A histidine on a loop, near a stretch rich in aspartate and glutamate, marks the binding site on this target, the glycine cleavage system transcriptional repressor from Thalassotalea.

Target sequence: MRHVVISFLGEDRPGLVEKLAAIVKHHGGNWQTSSMRHLSGFFAGILEVMVAEQNAEALVNDLQGFDMLDMNIQLSKPSNYDDRTISIDITANDRPGIIGDISAVIHKAKGNLVKLVSSQGNAPHFGQPIFKASAIVAVTTDQQIEQLVDALEGIEDDLIVDLNI

Starting minibinder: SEEARRYARIMELLKQLKRVLRELPLEYRQKAMRIHKDMFYLPPGEDEEMRRLLKEIKKAVDEIPDTPELKEIKRRLREIIKKLRKLV

Co-folded model of the target and the binder:
Amino acid sequence: MRHVVISFLGEDRPGLVEKLAAIVKHHGGNWQTSSMRHLSGFFAGILEVMVAEQNAEALVNDLQGFDMLDMNIQLSKPSNYDDRTISIDITANDRPGIIGDISAVIHKAKGNLVKLVSSQGNAPHFGQPIFKASAIVAVTTDQQIEQLVDALEGIEDDLIVDLNI
Amino acid sequence: SEEARRYARIMELLKQLKRVLRELPLEYRQKAMRIHKDMFYLPPGEDEEMRRLLKEIKKAVDEIPDTPELKEIKRRLREIIKKLRKLV
């Protein structure tokens, strides 16, 4: 079995996911992890497909021929993810550099960022929007977790960390 | 205005509350920190909801063990919570 790892970006059009899924199905591929969304008139995302070794090249060729999306495609081997992970929810007043500050703290604490989803929320503080992020971080020790949470909480007074172990 | 000054005072006390909550060991901090988040990001003028959340965070603080090292932190948390209750 092989994994086909795909990133894509294109103009948002009806039926993009349906057409992409049909290509995957045609080659006997199994849709694994994916994340995709509409962004500013575009449709963009990532997708992982598991497929039999003998079908992988044909699947990749058909995906490369799908002109509605600009794709980057990598073949890999299936792997089990075995690191301990923690889930962190972050809420703060939005500002330039907030993602960079969070990323730097995670890196300095030697956490490995596995997943990050962020958004701008409503503006309850008189027009100041809320930044929200959900992160999955690979960690090895309880001390590393404590250091990470303390460093994140210390970025700003309004930054609040909700740790979900 | 009077309302804006009251709201600014509430926000300052909530910042102080976070700073004291951070003195707790992580294992005792999380429940109260979640309630603090809900208070801090509550829109202005939601006094009834703020009162409800203040009762919740007081209960969460009371559930923390009364060891000698934690008792003083809990006292300081209760003091800030009391000041907040007077403003709402």

The structures and binding effects described here may be plausible, but all are computed and none is measured. Each variant makes swaps in the incumbent, the best design so far. The binder has 88 residues, and every residue named below with a higher number belongs to the target.

## Variant 1

What do R22Y, L26E and R34N do to the starting design?

The variant ranks far lower and cannot be placed reliably on the target. In the incumbent, R22 on helix 1 forms a salt bridge with E153, R34 on helix 2 forms one with D162, and L26 rests against E146, V149 and L163. Removing positive charges while adding a negative one probably suits this acidic surface poorly.

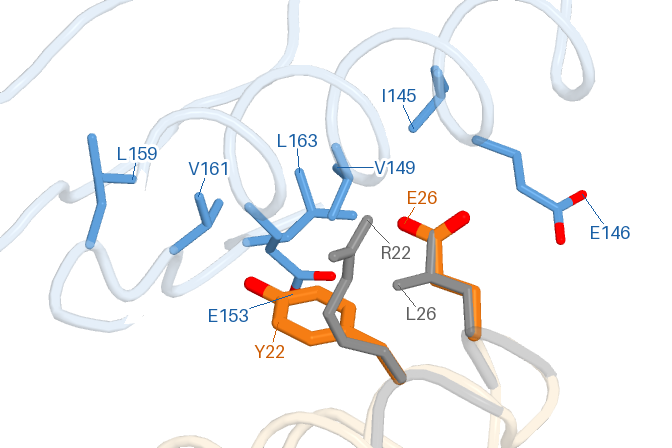
R22Y and L26E laid onto the earlier pose near E146, V149, E153 and L163, with old side chains gray, new ones orange and target residues blue. Only one of the repeated predictions is pictured each time, with dashes for its possible hydrogen bonds; the text counts only contacts that most of the models share.

## Variant 2

How does M11Q with Y41W fare?

Predicted affinity is much lower. M11 on helix 1 only grazes H125, whereas Y41 on helix 2 nestles among T91, A92, H125 and I130 and hydrogen-bonds to the backbone of N93 and D158. Without a dependable model of the new complex, neither swap can be blamed.

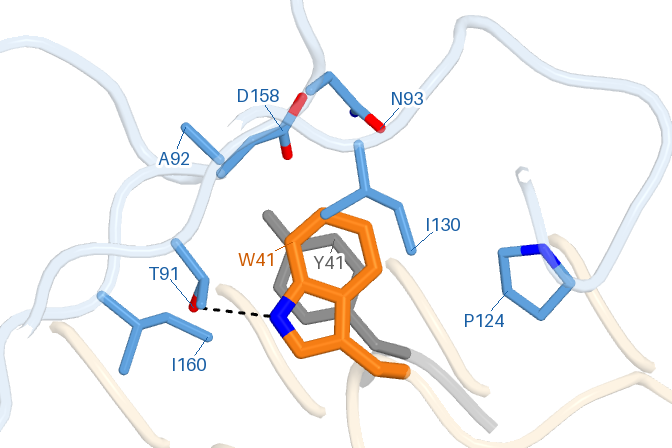
Y41W beside target T91, A92, N93 and I130.

## Variant 3

Do E27K, K58R and R85E change the ranking?

Hardly: they are predicted to be harmless, and the incumbent stays. These positions, on helices 2, 3 and 4, make no lasting target contact before or after. Binder F40 stops leaning against H125, at no evident cost.

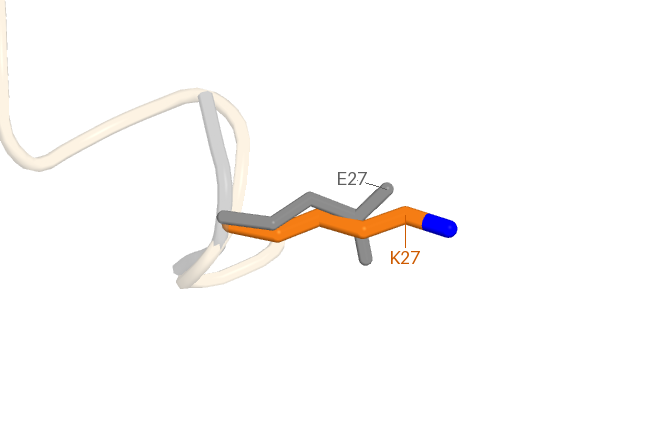
E27K, with no target residue close enough to draw.

## Variant 4

What happens when R22A accompanies M33R?

The pair ranks lower. On helix 2, R33 keeps methionine's contact with I160, adding a salt bridge to E153 and a hydrogen bond to the V161 backbone. A22, however, gives up arginine's bridge to E153 and its bond to the D150 backbone. The new arginine apparently cannot make up for the old one.

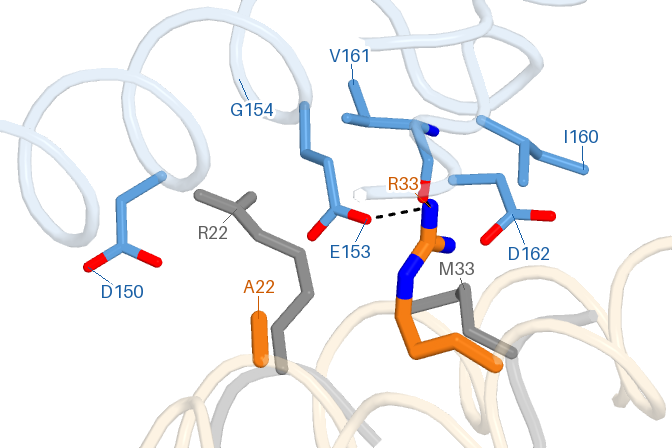
M33R and R22A near target D150, E153, I160 and V161.

## Variant 5

Where do K15R, R19Y and P44D leave the design?

It ranks far lower, with no trustworthy binding arrangement. K15 and R19 on helix 1 both meet D157 in the incumbent, R19 through a salt bridge that tyrosine cannot form. That loss may matter, as may replacing the rigid loop residue P44, which brushes P124 and F126.

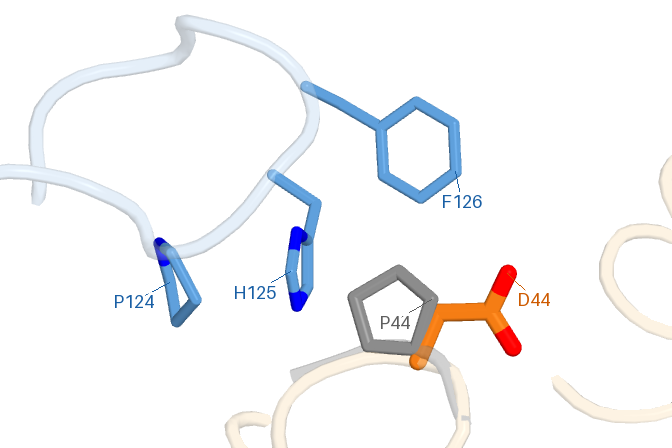
P44D beside target P124, H125 and F126.

## Variant 6

What is the effect of Q30W, H36I and P43T?

Together they are predicted to be very harmful. On helix 2, Q30 lies against L163 and H36 skims I160, while P43 in the following loop just reaches P124. These modest contacts do not explain the drop, and the variant's placement is uncertain.

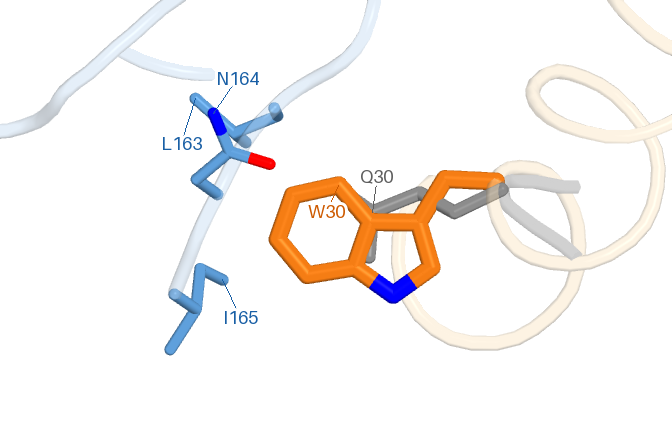
Q30W near target L163, N164 and I165.

## Variant 7

How does M11Q behave alongside I64V?

Predicted affinity is about the same, and neither swap is kept. Q11 loses methionine's faint touch on H125, and loop position 64 has no stable target contact either way. Binder F40 and Y41 also let go of H125 as P44 meets it, suggesting some latitude around this histidine.

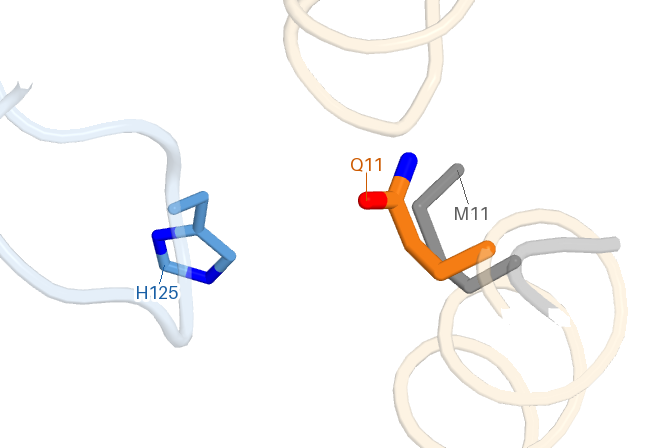
M11Q near target H125.

## Variant 8

What follows from R19K, R34K and Y41M?

Predicted affinity falls sharply, and no convincing complex emerges. Lysine keeps the charge that pairs R19 with D157 and R34 with D162, but has less reach and fewer hydrogen-bond donors. Methionine lacks both the ring and the hydroxyl of Y41. Any of these losses could contribute.

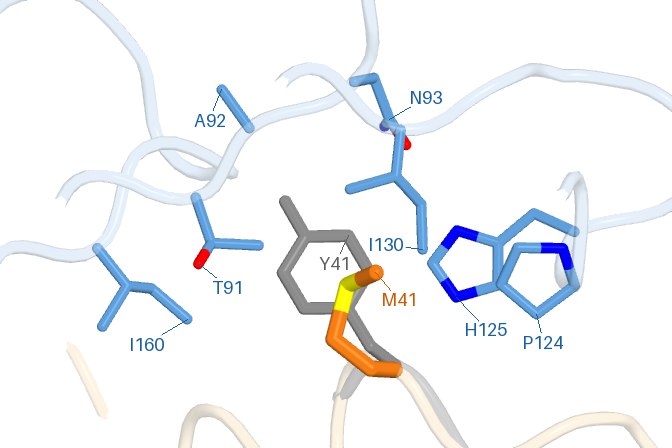
Y41M laid onto the earlier pose among target T91, A92, H125 and I130.

## Variant 9

How does Y41W fare with A32L and K83E?

This variant ranks higher and becomes the incumbent. W41 trades tyrosine's bonds to the target backbone for a hydrogen bond to T91, and its broader ring lies against N93 and I160 as well as T91, A92, H125 and I130. Binder F40 also reaches I160, and Y7 leaves F126 to hydrogen-bond with H125.

Positions 32 and 83, on helices 2 and 4, remain outside the interface, so better filling by tryptophan is a plausible but unisolated cause. The contacts do not explain why Y41W fares so differently with M11Q.

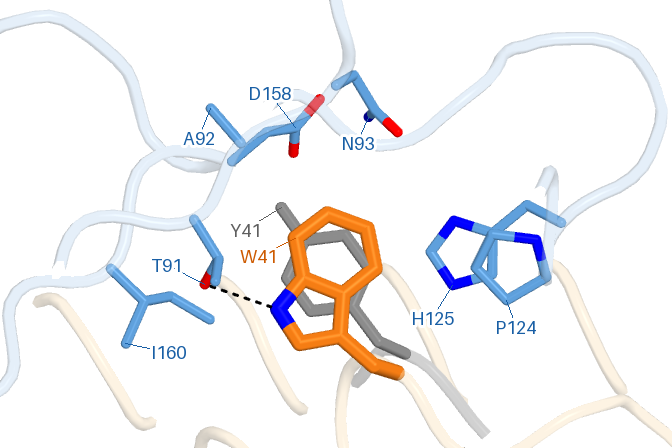
Y41W among target T91, N93, H125 and I160.

## Variant 10

What do K18R and P25Y bring?

The pair is predicted to be strongly harmful, leaving the binder without a reliable position. K18 on helix 1 hydrogen-bonds to the backbone of E153, E156 and L159, a cluster that may fit lysine's compact tip better than arginine's flat one. P25 scarcely meets E146, but replacing it could disturb its loop.

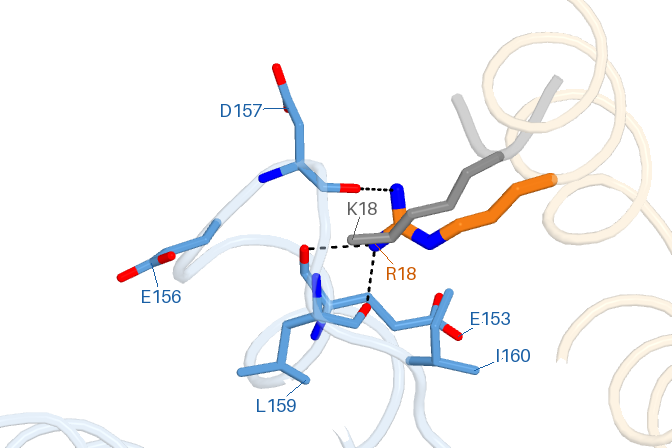
K18R near target E153, E156, D157 and L159.

## Variant 11

How does R19L with R29Q compare?

It ranks far below the incumbent, and its binding geometry is unresolved. R19 pairs with D157, and R29 on helix 2 with E146, D150 and E153. Neutral replacements cannot form these salt bridges, which probably accounts for the fall.

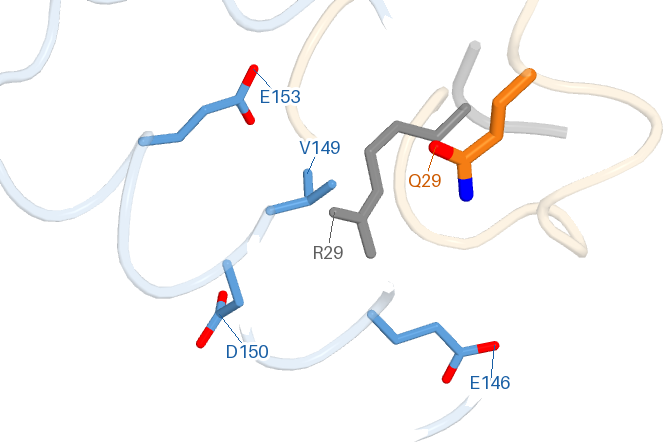
R29Q facing target E146, V149, D150 and E153.

## Variant 12

And if R29Q comes with Q30R?

Predicted affinity is again much lower, with no credible docked structure. Net charge is preserved, but the arginine moves from a position facing acidic residues to one where glutamine meets L163. The location of the charge seems to matter, though neither swap is tested alone.

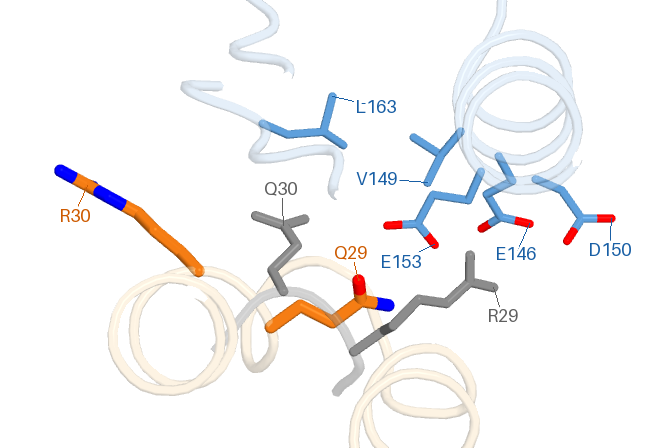
Q30R and R29Q near target E146, D150, E153 and L163.

## Variant 13

What comes of combining E27K and Q30W?

The combination is predicted to be helpful, and both swaps carry forward. W30 lies against I165 in place of glutamine's contact with L163, a reasonable match of nonpolar surfaces. Position 27 still makes no lasting contact. Elsewhere, binder K37 gains D162 and W41 loses I160. Since tryptophan is tolerated here, the drop in variant 6 may reflect H36I, P43T or the earlier background.

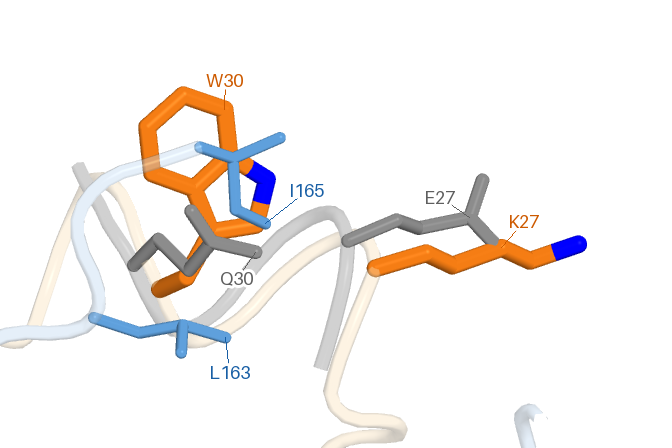
Q30W and E27K with target L163 and I165.

## Variant 14

How does the incumbent respond to Y7F and M33Y?

The variant ranks far lower and has no well-defined bound position. Phenylalanine removes the hydroxyl available to Y7, on helix 1, for bonding to H125. A rigid tyrosine may also crowd the spot where flexible M33 meets I160.

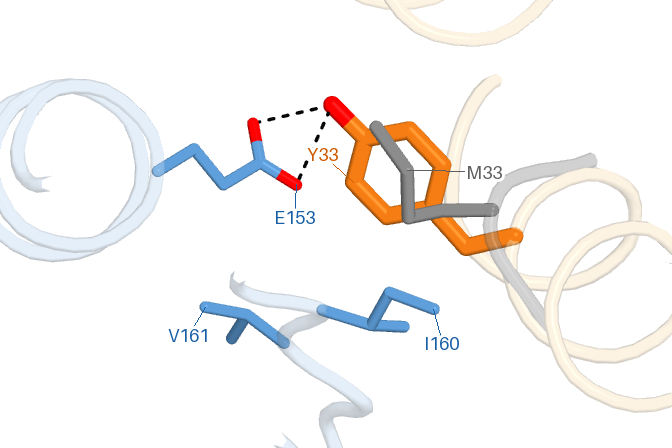
M33Y near target E153, I160 and V161.

## Variant 15

What results from L17Q with L70Y?

Predicted affinity is higher, and both swaps are kept. Neither position, on helices 1 and 4 respectively, holds a target contact before or after. W41 regains I160, perhaps through a small shift of the helices, but direct contacts at the swapped positions offer no explanation.

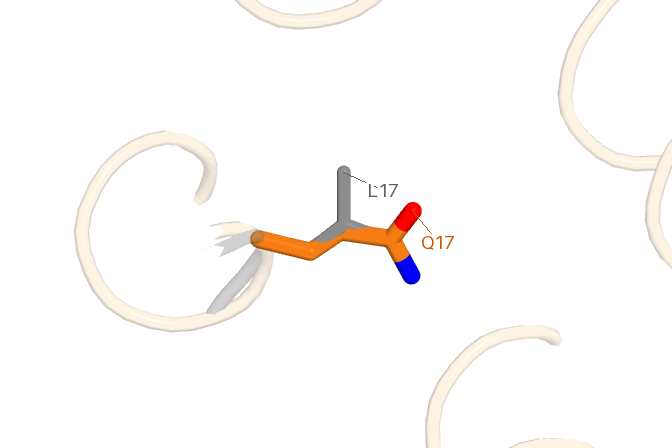
L17Q, with no target residue near enough to show.

## What the target wants

Variant 15 is the best overall and ranks far higher than the start, carrying L17Q, E27K, Q30W, A32L, Y41W, L70Y and K83E.

Final sequence: SEEARRYARIMELLKQQKRVLRELPLKYRWKLMRIHKDMFWLPPGEDEEMRRLLKEIKKAVDEIPDTPEYKEIKRRLREIIKELRKLV

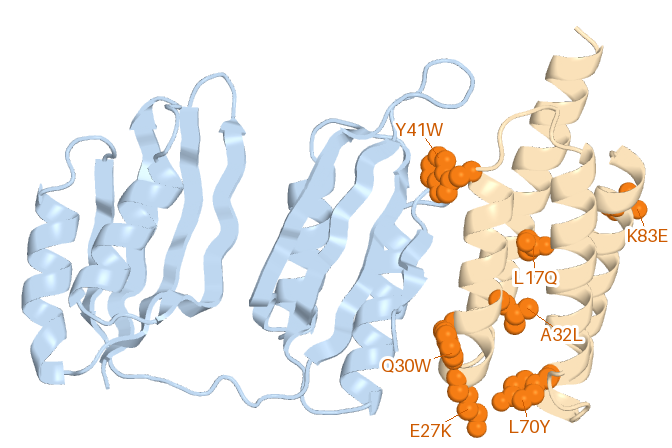
The final complex, with the target pale blue, the binder pale orange and side chains that differ from the start as orange spheres.

The predictions favor well-placed positive charges along the target's acidic stretch. In the confidently modelled final interface, binder K15 pairs with D158, R19 with D157, R22 with D150 and E153, R29 with E153, and R34 and K37 with D162, while K18 bonds to the target backbone.

They also favor nonpolar contacts beside those charges: L26 against V149 and L163, W30 against I165, and M33, H36 and F40 around I160. Position 41 appears to suit an aromatic side chain that can hydrogen-bond, with tryptophan in the best design.

The predictions argue against neutralizing the interface arginines, placing an acid at position 26, or replacing K18, M33 or the loop prolines near the target. Every swap is tested in company, so these preferences are inferences from combinations.